Case Study: A Nanobody Against Molybdopterin-Guanine Dinucleotide Biosynthesis Protein A

The target was molybdopterin-guanine dinucleotide biosynthesis protein A from Chloroflexales, possibly a single domain of it.

Target sequence: MFARVQSVEPSDGQRVRVVFTTGEEREIDLSPYIATGPIFALVRTDPAFFRTVFVDGGTVAWPNGADIDPDVLYHGRTPPWAEATLYTEESRSR

Starting nanobody, numbered sequentially along the chain: DVQLQASGGGSVQAGGSLRLSCVASQNFWNFKITGWYRQVPGSQRERVALIFKDRTFLAGSVEGRFTISRDNAKNSIYLQMNNLKPEDSAVYYCRAFKSTEYWGQGTQVTVSS

The two are predicted to dock like this:
């Protein structure tokens, strides 16, 4: 099932409230998804910038171009870079 | 329902300037994010410039050359495009987002070398 984000609102800390195009609403902790990577540096370190989160192309995104795949959020998947130490895998980025 | 009307496109030589305008049928101050995207044939739309409250965010490729602004009294946003390059040629779309997104029809910008 391919989920897209219909709406997103920041809540406490690094959490967001997301409505998916399925109609499902969740509060999700984004800290695992923004923990590394230069594009996310401002997102994880500046609370005012984190709160600029919006929907762009069905993704959870920030104005600097950072985004998170909605399927990752919908299924609760561990980000590929967080799993690299568990097994060798050549990821195909999207 | 929200309708956005973009205008101000045209043809210009490299190094020239254009100013795009977008007027909304409803109040722009009710949107979380407003701004401009562009698209060349065969590619996805790419972010150009966004306004969030009183803050602006520009794509790296246009920083220093483009400026985005909002005039709440005229219910409009503007994109001032200076020092235009051939790679800036695209259809430019204005966008408004609150909980869902709204798009304008687009205005063509063509920059000749």

The structures and the changes in binding described here are a computational model's predictions; none was observed in an experiment.

The first mutant, K32Y + F52L + R55H, was set against the starting design, the first incumbent: predicted worse. Lys32 lay in CDR1, and Phe52 and Arg55 in CDR2. The model found no convincing placement on the target for any of them, before or after the edits, so the contacts could not explain the result or divide the blame. The starting design stayed the incumbent.

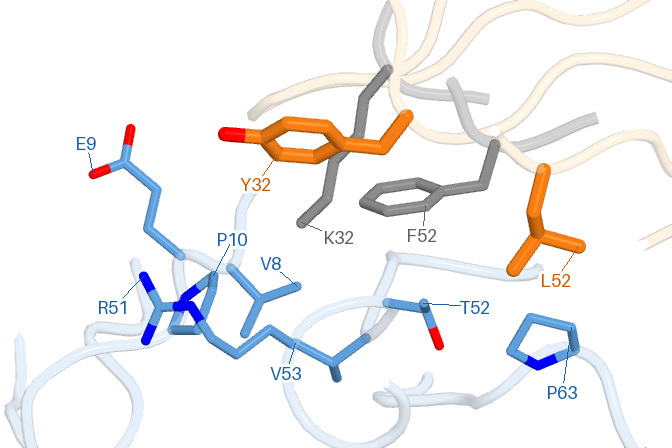
Close-up of K32Y and F52L, with the old side chains in gray, the new ones in orange and the target's residues, among them Arg51, Thr52, Val53 and Pro63, in blue. Dashes in these pictures mark polar contacts in a single prediction; the description keeps to bonds found in a majority of the models.

L50F, in CDR2, was predicted to weaken binding. It exchanged a flexible, branched side chain for a larger, flat aromatic one. Here too neither version was placed with confidence, so the loss had no explanation in the contacts. The edit was dropped.

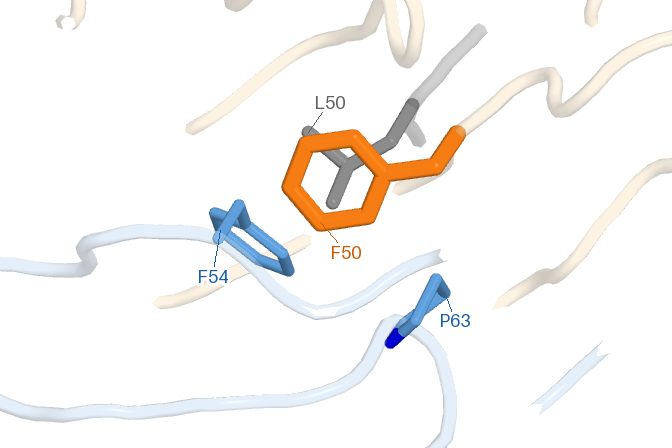
Close-up of L50F beside the target's Phe54 and Pro63.

Carrying F52W, the binder was improved in predicted binding relative to the incumbent. Phe52 had had no reliable position in CDR2, whereas Trp52 was modelled against the target's Ala48, Phe49 and Thr52. A likely reason is that the larger aromatic surface of tryptophan could cover more of this mostly nonpolar patch. The mutant became the incumbent.

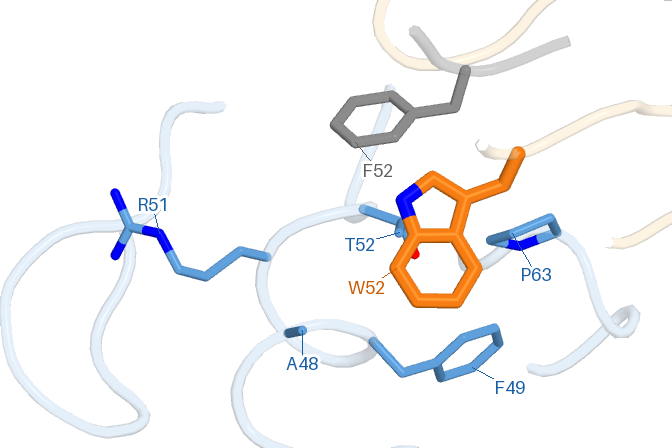
Close-up of F52W with the target's Ala48, Phe49, Arg51, Thr52 and Pro63.

The mutant S99H, compared with the incumbent, came out as predicted equivalent. Ser99, in CDR3, had only grazed the target's Ser7, Val8 and Glu9. His99 settled against Glu9 and formed a hydrogen bond with it, a plausible pairing of a polar side chain with an acidic one. Yet the added contact brought no clear predicted gain, and the model did not show why. Ser99 was kept.

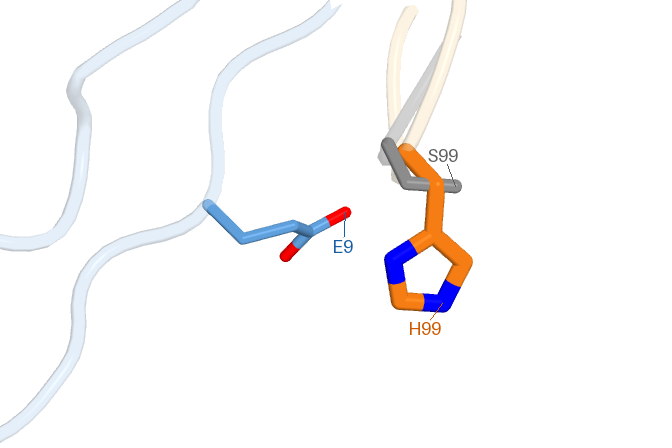
Close-up of S99H beside the target's Glu9.

K32L was predicted to weaken binding. In the incumbent, the side chain of Lys32 in CDR1 lay against the target's Thr52 and hydrogen-bonded to the backbone of Arg51 and Val53. Leu32 had no reliable placement. Leucine's side chain cannot form hydrogen bonds, which probably left those backbone groups without a partner. Lys32 was retained.

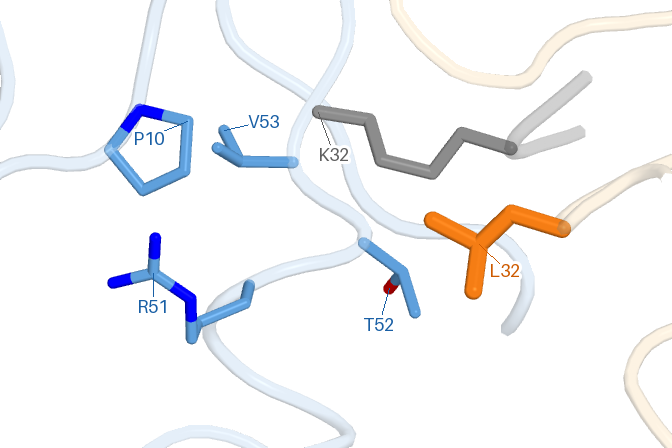
Close-up of K32L with the target's Pro10, Arg51, Thr52 and Val53.

Carrying L50M + E101D, the binder was improved in predicted binding relative to the incumbent. In CDR2, Leu50 had touched the target's Phe54 and Pro63, while Met50 kept only Pro63. In CDR3, Glu101 had made slight contact with Val55, and the shorter Asp101 made none that lasted. Elsewhere, the binder's Phe57 gained a contact with the target's Leu42. These changes did not clearly account for the gain, nor could it be assigned to either edit. Both were carried forward in the new incumbent.

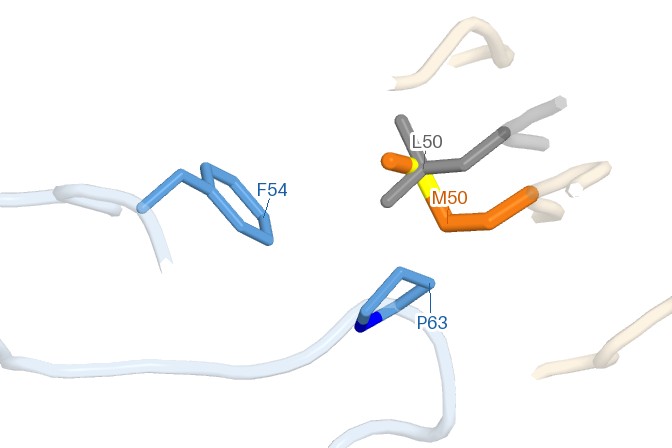
Close-up of L50M beside the target's Phe54 and Pro63.

The mutant F57N + R95S, compared with the incumbent, was predicted far worse. Phe57, in CDR2, had rested among the target's Leu42, Phe49, Pro63 and Asn64. Arg95, in CDR3, had lain against Phe54, hydrogen-bonded to the backbone of Val55 and formed a salt bridge with Asp56. Neither replacement was placed with confidence. The pair probably failed because a small polar group replaced an aromatic ring and a neutral one replaced a positive charge, though the shares of the two edits were unresolved. The incumbent stood.

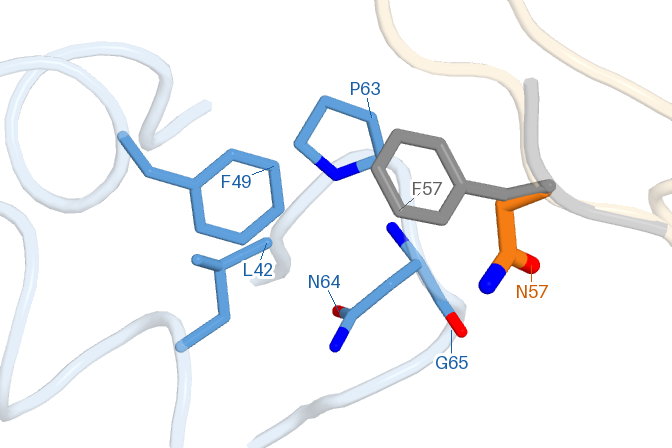
Close-up of F57N, laid onto the earlier design's pose, with the target's Leu42, Phe49, Pro63, Asn64 and Gly65.

T56L, also in CDR2, was predicted to weaken binding by a large margin. Neither Thr56 nor Leu56 held a lasting contact with the target, so the interface offered no explanation. The exchange put a greasy side chain where a small polar one had been, but how that did harm remained unclear. Thr56 stayed.

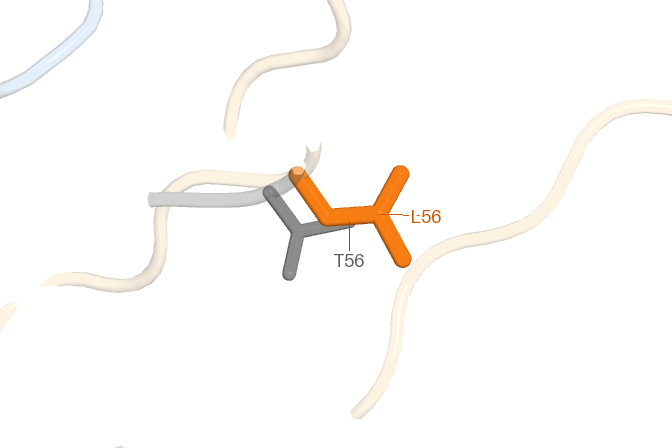
Close-up of T56L, with no target residue close enough to be drawn.

Carrying W52F, the binder was severely impaired in predicted binding relative to the incumbent. This restored the starting residue in an otherwise altered design. Trp52 had covered the target's Ala48, Phe49 and Thr52; Phe52 had no dependable placement. Both side chains are aromatic, so aromaticity alone seemed insufficient, and the greater size of tryptophan probably mattered. Trp52 was kept.

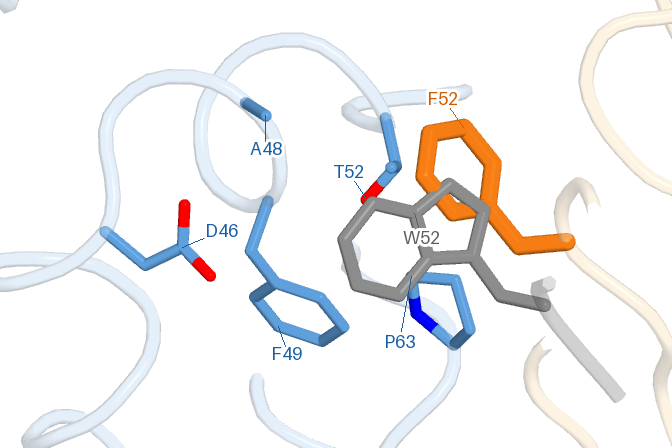
Close-up of W52F with the target's Asp46, Ala48, Phe49, Thr52 and Pro63.

The mutant K53N + F97R, compared with the incumbent, was predicted worse. Lys53, in CDR2, had made only glancing contact with the target's Ala48, and Asn53 made none that persisted. In CDR3, Phe97 had rested on the target's Phe54. Arg97 kept that contact and added a hydrogen bond to the backbone of Val53, but the addition did not rescue the pair. A charged group may have suited the nonpolar ring of Phe54 poorly, although the effect of K53N was not separated. Neither edit was adopted.

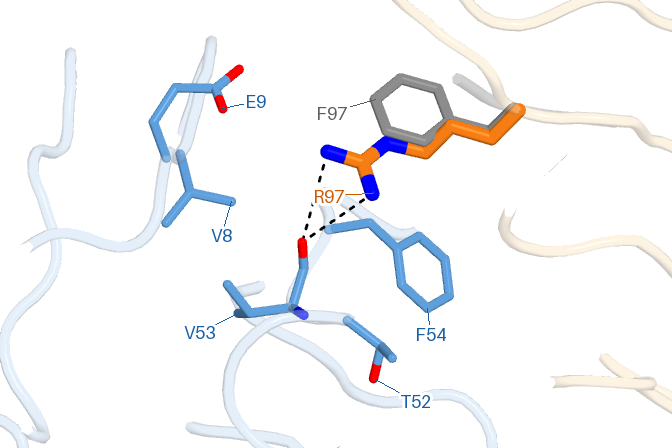
Close-up of F97R with the target's Val8, Glu9, Thr52, Val53 and Phe54.

F97I was predicted to improve binding. Ile97 still rested on the target's Phe54, as Phe97 had, while Lys32 lost its hydrogen bond to the backbone of Arg51. The contacts therefore did not show where the gain came from; perhaps a smaller nonpolar side chain simply fitted better against Phe54. The mutant became the incumbent.

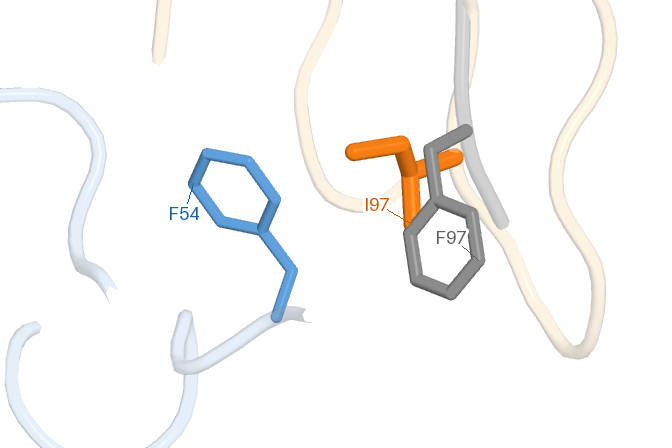
Close-up of F97I beside the target's Phe54.

Carrying W52R + F57Y, the binder was severely impaired in predicted binding relative to the incumbent. Trp52 had covered Ala48, Phe49 and Thr52 on the target, and Phe57 had touched Leu42, Phe49, Pro63 and Asn64. Neither new side chain was placed with confidence. Putting a charge in place of a broad aromatic surface was a probable contributor, but this mutant alone could not apportion the loss. Both edits were discarded.

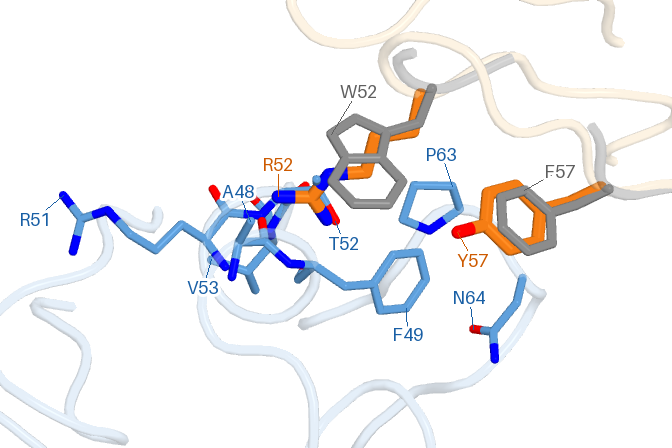
Close-up of F57Y and W52R, laid onto the earlier design's pose, with target residues including Ala48, Phe49, Thr52, Pro63 and Asn64.

The mutant D54E, compared with the incumbent, came out as predicted equivalent. Asp54 in CDR2 had no lasting contact with the target, and neither did Glu54. The edit preserved the negative charge and lengthened the side chain slightly, a small change away from the modelled contacts. The incumbent kept Asp54.

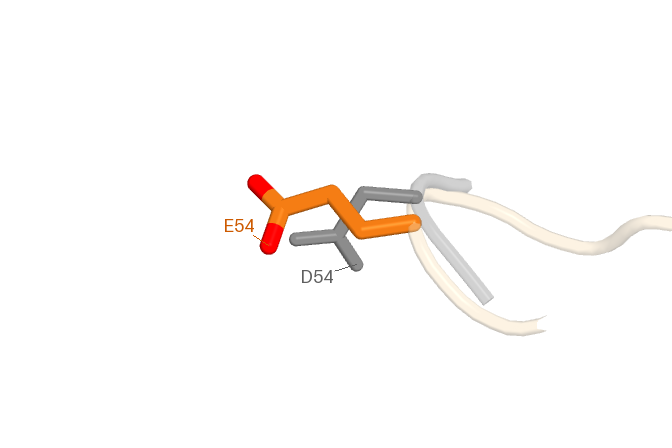
Close-up of D54E, with no target residue close enough to be drawn.

R95W, in CDR3, was predicted to weaken binding by a large margin. Arg95 had touched the target's Phe54, hydrogen-bonded to the backbone of Val55 and formed a salt bridge with Asp56. Trp95 had no dependable placement. Tryptophan carries no positive charge with which to answer Asp56, a likely reason for the loss. Because this edit stood alone, it showed that changing Arg95 could be costly by itself. Arg95 remained.

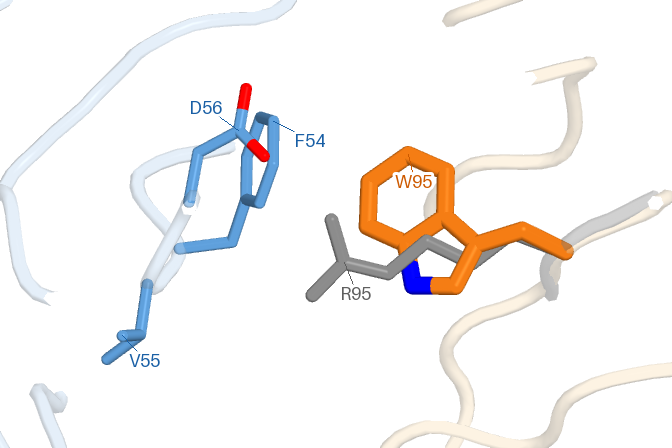
Close-up of R95W, laid onto the earlier design's pose, with the target's Phe54, Val55 and Asp56.

Carrying M50L, the binder was essentially unchanged in predicted binding relative to the incumbent. Leu50 touched the target's Phe54 as well as Pro63, where Met50 had touched only Pro63, but Phe57 lost its contact with Leu42. Both side chains are nonpolar and similar in size, which fits the near tie. It also left open how much L50M had contributed to the earlier paired gain. Met50 was kept.

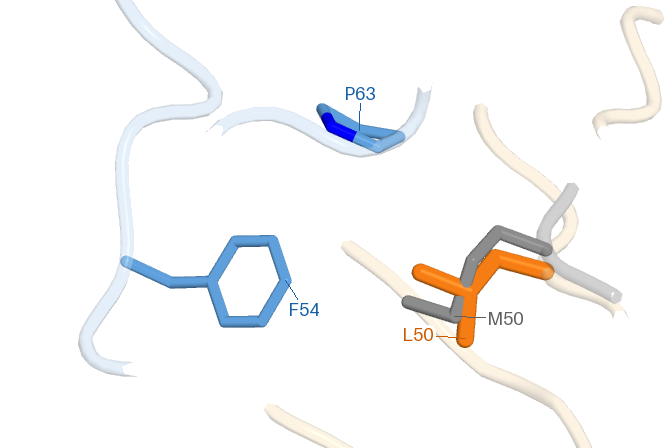
Close-up of M50L beside the target's Phe54 and Pro63.

The mutant F57Y, compared with the incumbent, was predicted worse. Tyr57 kept Phe49, Pro63 and Asn64 on the target but lost Leu42, while Lys32 regained a hydrogen bond to the backbone of Arg51. The loss of Leu42 was a doubtful cause, since M50L had lost the same contact at no clear cost. The polar hydroxyl that tyrosine adds may have been unwelcome in this largely nonpolar setting. Phe57 stayed.

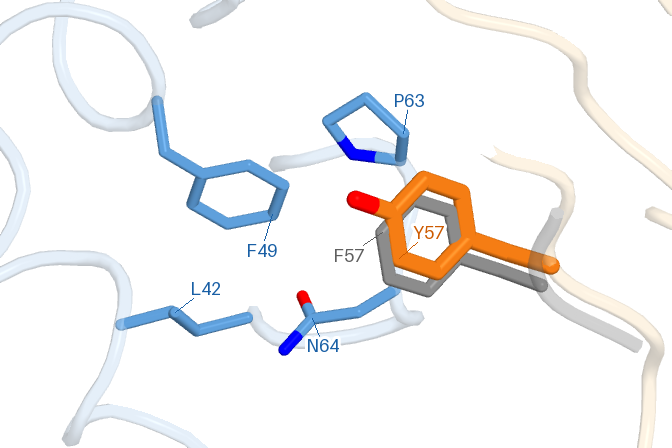
Close-up of F57Y with the target's Leu42, Phe49, Pro63 and Asn64.

F57L was predicted to weaken binding by a large margin. Phe57 had touched Leu42, Phe49, Pro63 and Asn64 on the target, and Leu57 had no dependable placement. Leucine is nonpolar but lacks a ring, so greasiness alone appeared not to be enough here. Phe57 was again retained.

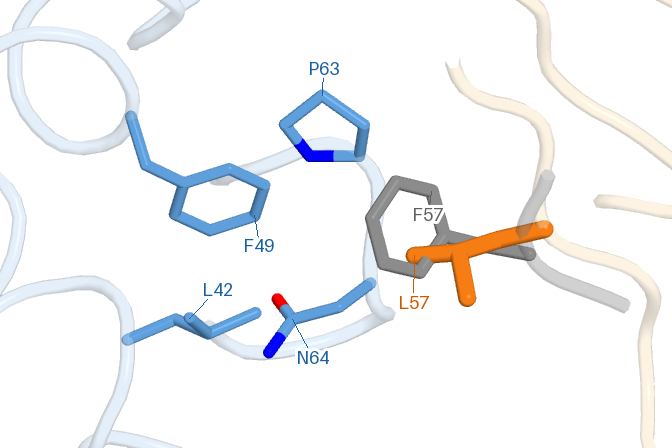
Close-up of F57L with the target's Leu42, Phe49, Pro63 and Asn64.

Carrying R55Y, the binder was essentially unchanged in predicted binding relative to the incumbent. Arg55 in CDR2 had made only a marginal contact with the target's Leu42, and Tyr55 made none that lasted. Phe57 lost its contact with Leu42 as well, again without a clear penalty. With so little contact at stake, a small effect was unsurprising. Arg55 was kept.

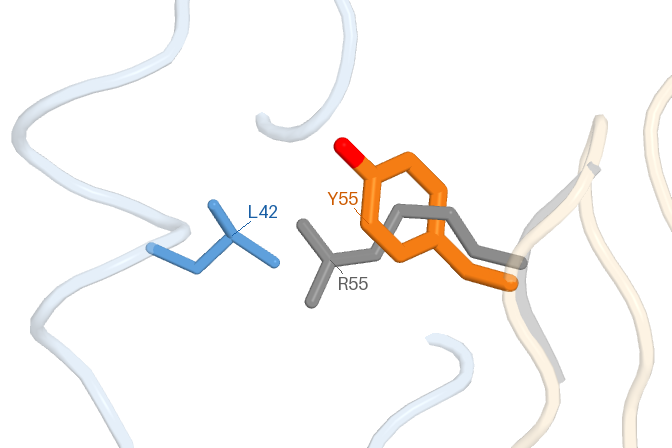
Close-up of R55Y beside the target's Leu42.

The mutant W29S + K53R + D54E, compared with the incumbent, was predicted better. Trp29, in CDR1, had no lasting contact with the target, and nor did Ser29. In CDR2, Arg53 grazed Ala48 much as Lys53 had, and position 54 remained clear of the target. D54E alone had made no clear difference, so the gain probably involved W29S, K53R or the combination, but the contacts did not say which. All three edits were carried forward.

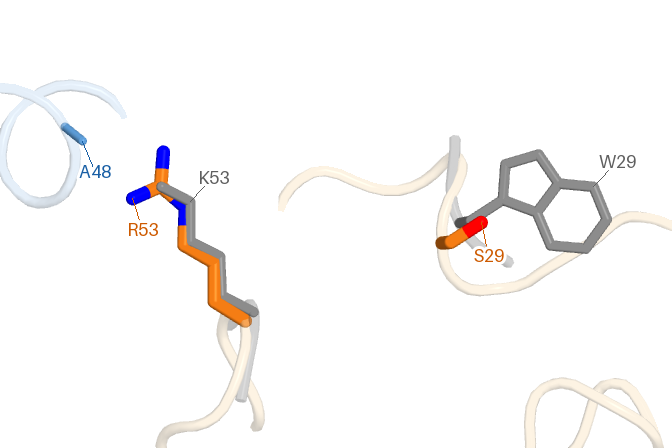
Close-up of K53R and W29S with the target's Ala48.

That mutant was the overall best, and its binding was predicted to be far better than the starting design's. It combined W29S, L50M, F52W, K53R, D54E, F97I and E101D.

Final nanobody: DVQLQASGGGSVQAGGSLRLSCVASQNFSNFKITGWYRQVPGSQRERVAMIWRERTFLAGSVEGRFTISRDNAKNSIYLQMNNLKPEDSAVYYCRAIKSTDYWGQGTQVTVSS

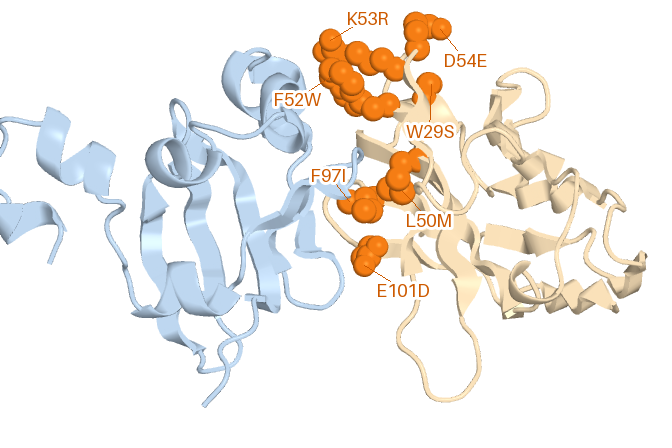
The whole final complex, with the target in pale blue, the binder in pale orange and the side chains that differ from the start as orange spheres.

Overall, the predictions favored a binder that met this target with a nonpolar, aromatic-rich surface flanked by well-placed polar groups. Position 52 called for tryptophan over the target's Ala48, Phe49 and Thr52: phenylalanine fell far short, and the mutants with leucine or arginine there also fared badly, though in company with other edits. Position 57 called for phenylalanine near Leu42, Phe49, Pro63 and Asn64; tyrosine cost something, and leucine cost much more. Position 95 called for arginine, whose charge could answer Asp56. Lysine at position 32 was favored over leucine, probably for its hydrogen bonding to the target's backbone.

Beside Phe54, position 97 favored isoleucine over phenylalanine, and arginine looked unpromising, though it was tried only alongside K53N. Position 50, near Pro63, accepted methionine or leucine about equally, while phenylalanine was disfavored in the starting design. In the final model, Ile33 also lay against Thr52, Phe54 and Pro63, and Tyr37 hydrogen-bonded to Asp56, but neither residue was varied. The predictions advised against shrinking the aromatic residues at 52 and 57, removing the charge at 95, or assuming that an extra hydrogen bond would pay. They also advised care away from the contacts: T56L was predicted to be very costly although position 56 held no lasting contact with the target.